# Substitutions in a minibinder against an RNA polymerase sigma factor

The target was an RNA polymerase sigma factor from Pseudomonadota.

Target sequence: MSTGEAGDAAGPAFRQQVVAMLPRLRRFARGLTGGSAADADDLVQIAVMRAIERAGQWVVGTRLDSWLFRIVHNAWIDEVRSRKVREADPDADFDRMVGDHGEPRVEASLTLEAVRKATAKLPEEQRAVLMLVCVEGLSYRDAADSLGVPIGTVMSRLARARAALAARLGGARPGAAGGNVIKLG

Starting binder sequence: MSILERLAEIRSDIDELLYLTKLLIDLAEMMIKNGGGEFKEKLKELKKQYKETDKAYKEFLKFEKKVKKAL

All structures and effects on binding were computed, and none was tested by experiment.

## Round 1: R11W

Arg11, in the binder's first helix, formed a salt bridge with target Asp41 and lay against the like-charged target Arg26. Tryptophan here was predicted to destabilize the complex. It touched target Pro23, but the salt bridge disappeared, and binder Ser12 and Glu16 lost some contact with target Arg30. These losses probably outweighed the new packing, and the starting design remained the current lead.

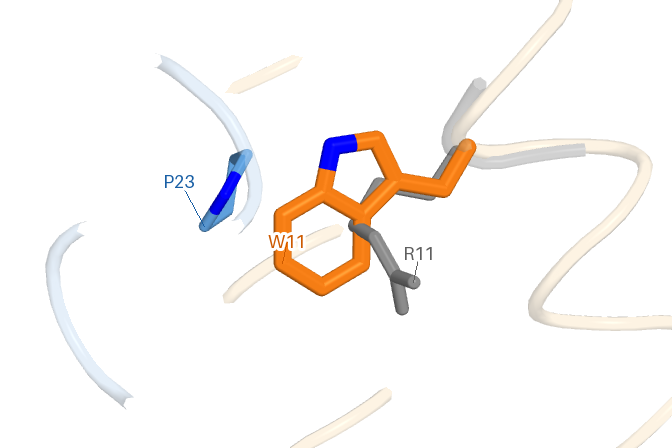
R11W beside target Pro23, with the old binder laid onto the new pose, the old side chain gray, the new one orange and target residues blue. Throughout, dashed lines are the polar contacts of just the one model drawn; a bond that most other predictions lack is treated as absent in the text.

## Round 2: A8G

Binder Ala8, a turn earlier, only grazed target Ala37 and Asp41. Glycine left the modelled interaction essentially unchanged and was not kept. It brushed target Arg26 instead, and the missing methyl group apparently mattered little.

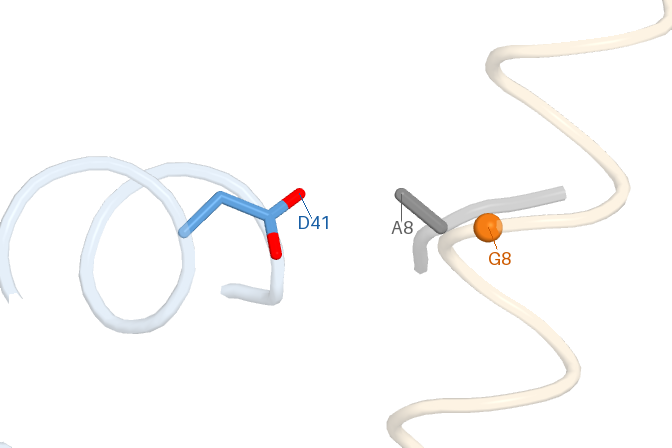
A8G with target Asp41.

## Round 3: D13A

Asp13 of the binder's first helix made marginal contact with target Arg30. The alanine variant was level with the current lead by the score and was set aside. Its contact was equally faint, suggesting that the carboxylate contributed little in this pose.

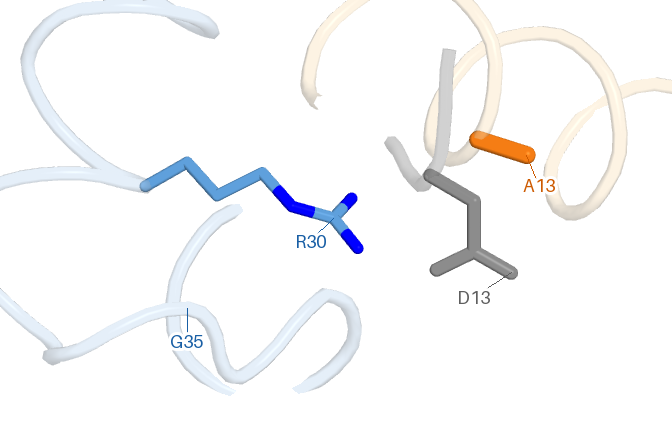
D13A with target Arg30 and Gly35.

## Round 4: D15F

On the same helix, binder Asp15 rested against target Arg27 in a salt bridge. Phenylalanine underperformed in silico and was rejected. No reliable pose emerged, but the removal of the arginine's charge partner was a plausible cause.

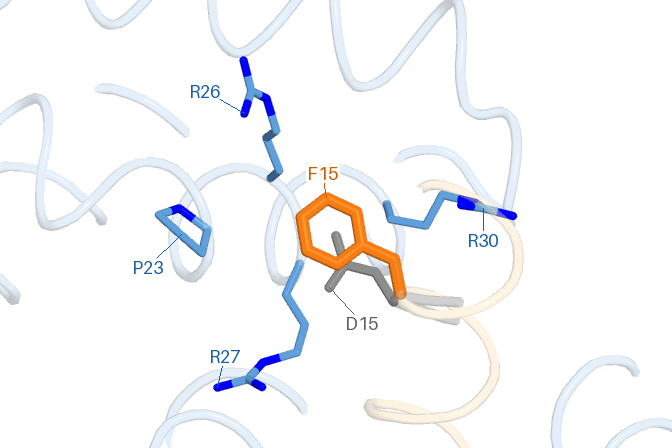
D15F with target Pro23, Arg26, Arg27 and Arg30.

## Round 5: L23D

Binder Leu23, further along the first helix, sat against target Val115, Leu130 and Val135. Aspartate brought a large predicted loss and was discarded. The variant could not be placed with confidence, although a charge would be expected to pay heavily for shedding water in so nonpolar a patch.

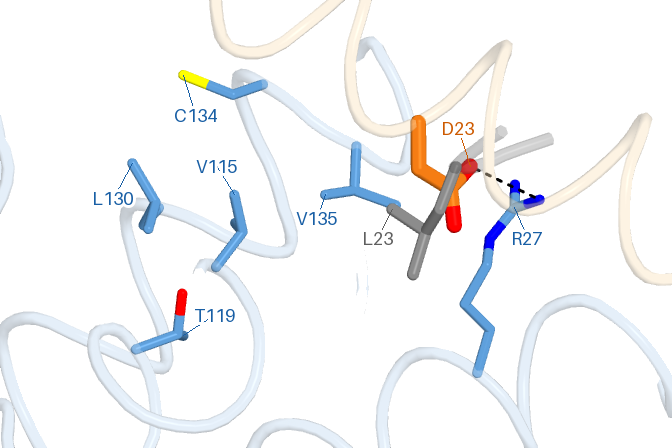
L23D with target residues including Val115, Leu130 and Val135.

## Round 6: E38I

Glu38, in the binder's second helix, had no persistent contact with the target. Isoleucine performed comparably in silico and was not adopted. It reached target Pro174, while binder Leu27 lost contact with target Ala166 and Leu169, so the changes may have offset each other.

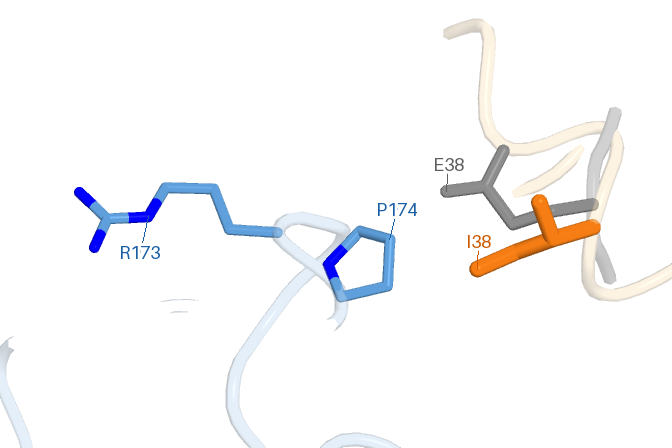
E38I with target Arg173 and Pro174.

## Round 7: E38D

The same unengaged binder glutamate was next shortened to aspartate. Predicted stability hardly moved, and the current lead stood. Asp38 found no lasting partner, binder Asp15 lost its packing against target Arg27, and binder Leu27 parted from target Ala166 and Leu169. The contacts did not explain why these losses were tolerated.

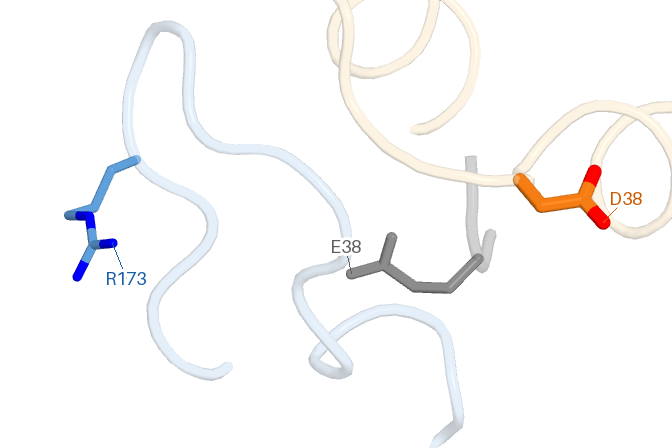
E38D with target Arg173.

## Round 8: G35D

Gly35 lay in the loop between the binder's helices, without sustained target contact. With aspartate there, the modelled interaction got weaker, so glycine stayed. There was no dependable pose to interpret. The turn may need backbone angles that glycine adopts more easily than other residues.

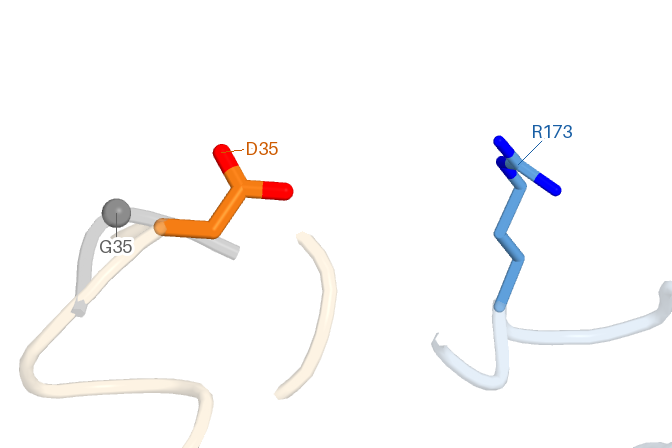
G35D with target Arg173.

## Round 9: E45K

Glu45 of the binder's second helix had no regular partner on the target. Reversing its charge with lysine gave neither a predicted gain nor a loss, and the substitution was dropped. Lysine was likewise unengaged, which probably explained the indifference.

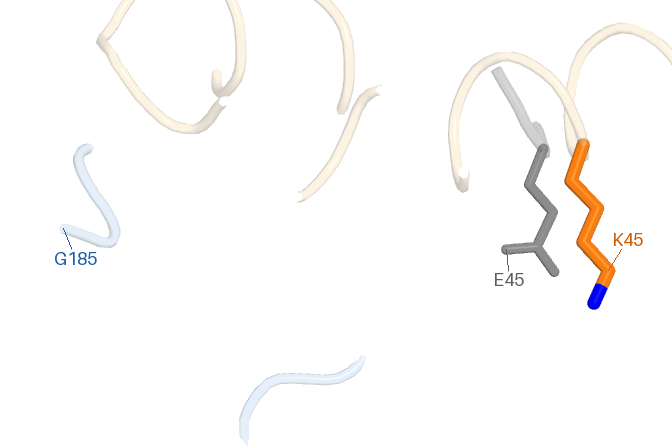
E45K with target Gly185.

## Round 10: E45Y

Tyrosine then replaced the same free binder glutamate. By the score, the variant roughly matched the current lead, which was retained. The ring did not settle on the target either, consistent with a position outside the interface.

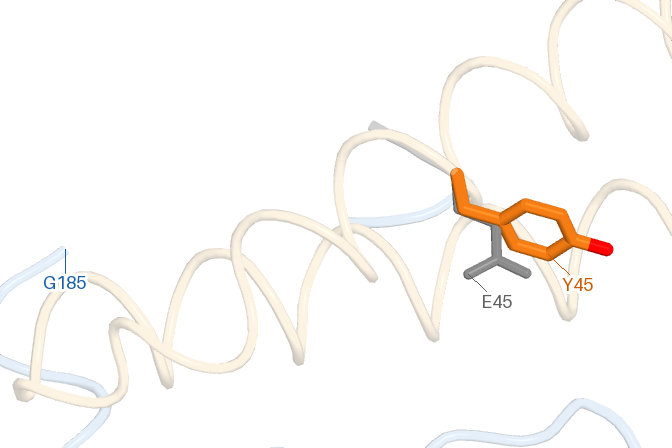
E45Y with target Gly185.

## Round 11: L17E

Leu17, in the binder's first helix, only skimmed target Leu112. Glutamate was predicted to stabilize the complex, and this variant became the current lead. Glu17 made fuller contact with that leucine, presumably through its methylene groups. Its carboxylate could then have stayed in water, adding negative charge near an arginine-rich target surface.

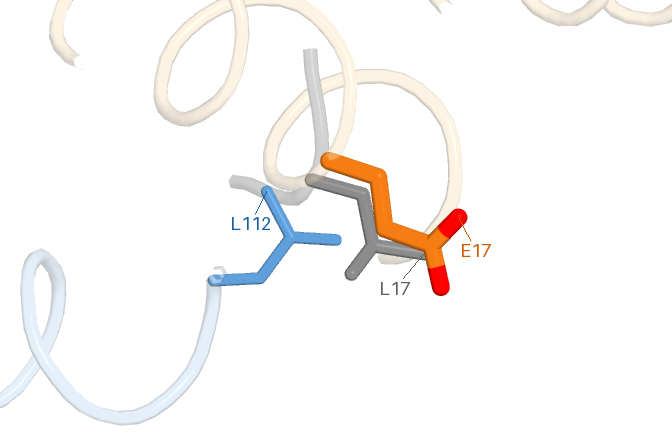
L17E with target Leu112.

## Round 12: R11E

In the current lead, now carrying L17E, binder Arg11 lay near the like charge of target Arg26. Glutamate made no appreciable difference in silico and was not carried forward. It formed a salt bridge with that arginine, and binder Leu20 gained contact with target Leu112. However, binder Asp13 lost a salt bridge it had by then formed with target Arg30, perhaps cancelling the benefit.

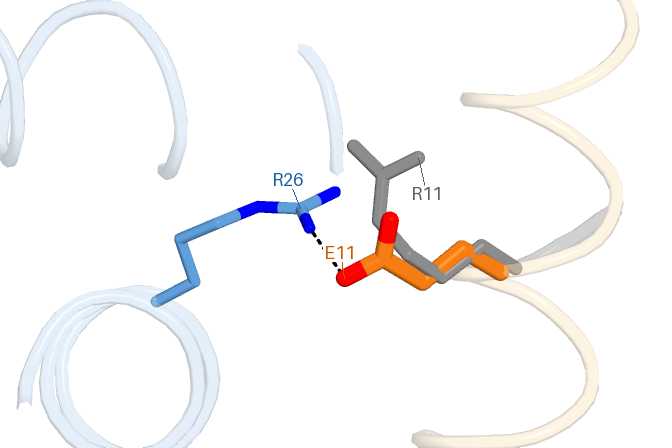
R11E with target Arg26.

## Round 13: Y19R

Binder Tyr19, midway along the first helix, leaned on target Arg27, Met131 and Val135. With arginine in its place, the modelled interaction got much stronger, and Y19R joined L17E in the current lead.

Arg19 still touched target Val135 and also hydrogen-bonded to its backbone, despite lying near the positive target Arg27. The pose shifted: binder Glu9 formed a salt bridge with target Arg26, binder Arg11 no longer sat close to that residue, and binder Ser12 transferred its hydrogen bonding from target Arg30 to Arg27. The predicted gain probably reflected this rearrangement as well as the new backbone bond.

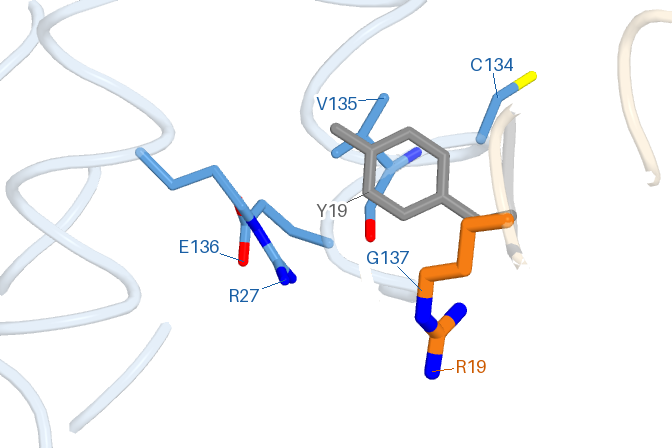
Y19R with target Arg27 and Cys134 through Gly137, the old binder laid onto the new pose.

## Round 14: L23I

Binder Leu23, now contacting target Val115 and Leu130, was exchanged for its isomer isoleucine. The variant was far inferior by the score, and leucine remained. Ile23 kept target Val115 but touched Cys134 in place of Leu130, while binder Arg19 was no longer near target Arg27. Together with the aspartate result, this suggested that the site required leucine's shape as well as its hydrophobicity.

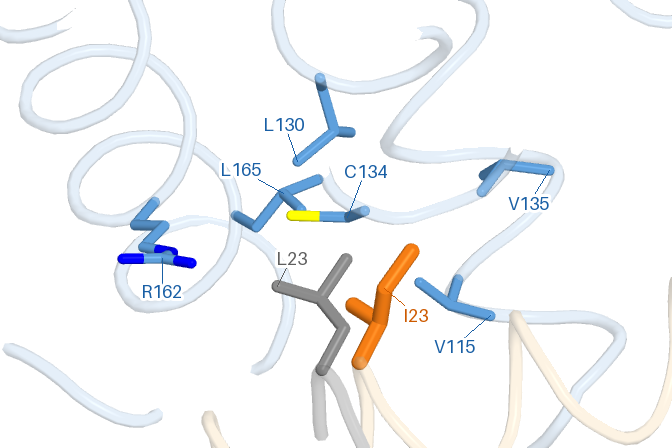
L23I with target residues including Val115, Leu130 and Cys134.

## Round 15: L27D

A turn further on, binder Leu27 nestled against Arg162, Leu165 and Ala166 of a target helix. Aspartate was predicted to destabilize the complex severely and was rejected. Its pose was uncertain, but any attraction to the arginine seemed unable to repay the loss of nonpolar packing.

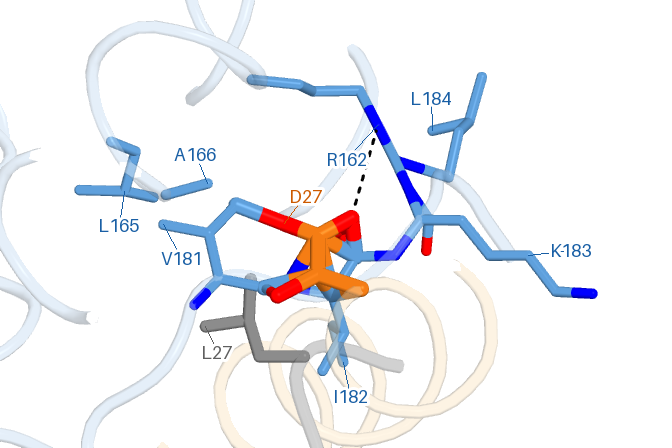
L27D with target residues including Arg162, Leu165 and Ala166.

## Round 16: S12E

Ser12, in the binder's first helix, hydrogen-bonded to target Arg27. Glutamate was about neutral by the score, leaving the current lead in place. Glu12 kept a backbone hydrogen bond to that arginine, added a salt bridge to it and touched target Pro23 and Arg24, while binder Leu46 met target Leu110. Binder Asp26 and Met30, however, lost hold of target Arg162, possibly balancing these additions.

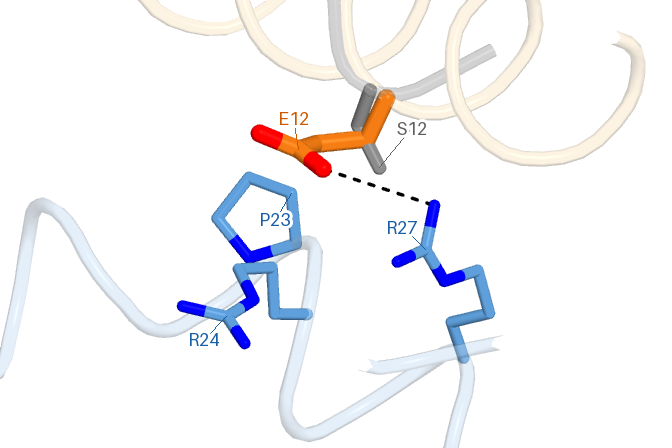
S12E with target Pro23, Arg24 and Arg27.

## The resulting design

The best design of the series, L17E+Y19R, far outperformed the starting binder in silico.

Final sequence: MSILERLAEIRSDIDEELRLTKLLIDLAEMMIKNGGGEFKEKLKELKKQYKETDKAYKEFLKFEKKVKKAL

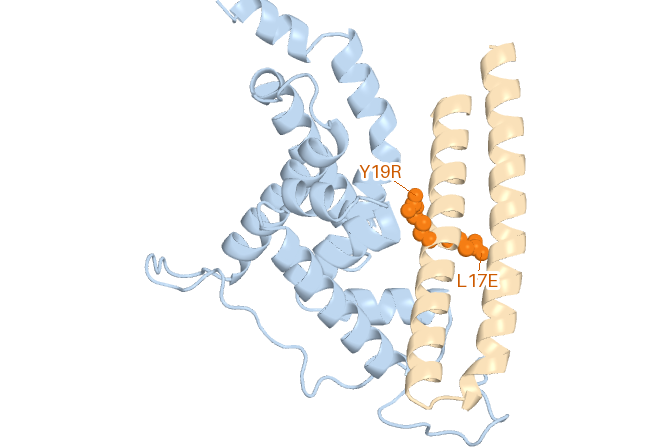
The whole final complex, with the target pale blue, the binder pale orange and the L17E+Y19R side chains as orange spheres.

## What the target wants from a binder

The predictions favored a closely fitted nonpolar core on the binder's first helix, with Leu23 against target Val115 and Leu130, and Leu27 against target Arg162, Leu165 and Ala166. Binder Leu20, Leu24, Met30, Met31 and Phe39 extended this surface in the model, although none was varied.

Around the core, they favored polar side chains: binder Arg19 reaching the backbone of target Val135, binder Glu17 beside target Leu112, and binder Asp15 paired with target Arg27. The unvaried binder acids Glu9, Glu16 and Asp26 paired with target Arg26, Arg116 and Arg162, respectively. New salt bridges from binder position 11 or 12 brought no net predicted gain, and positions 8, 13, 38 and 45 tolerated the substitutions tried.

The models most strongly disfavored aspartate at binder position 23 or 27, and even isoleucine at 23. They also argued against tryptophan at 11, phenylalanine at 15 and aspartate in place of the loop's Gly35.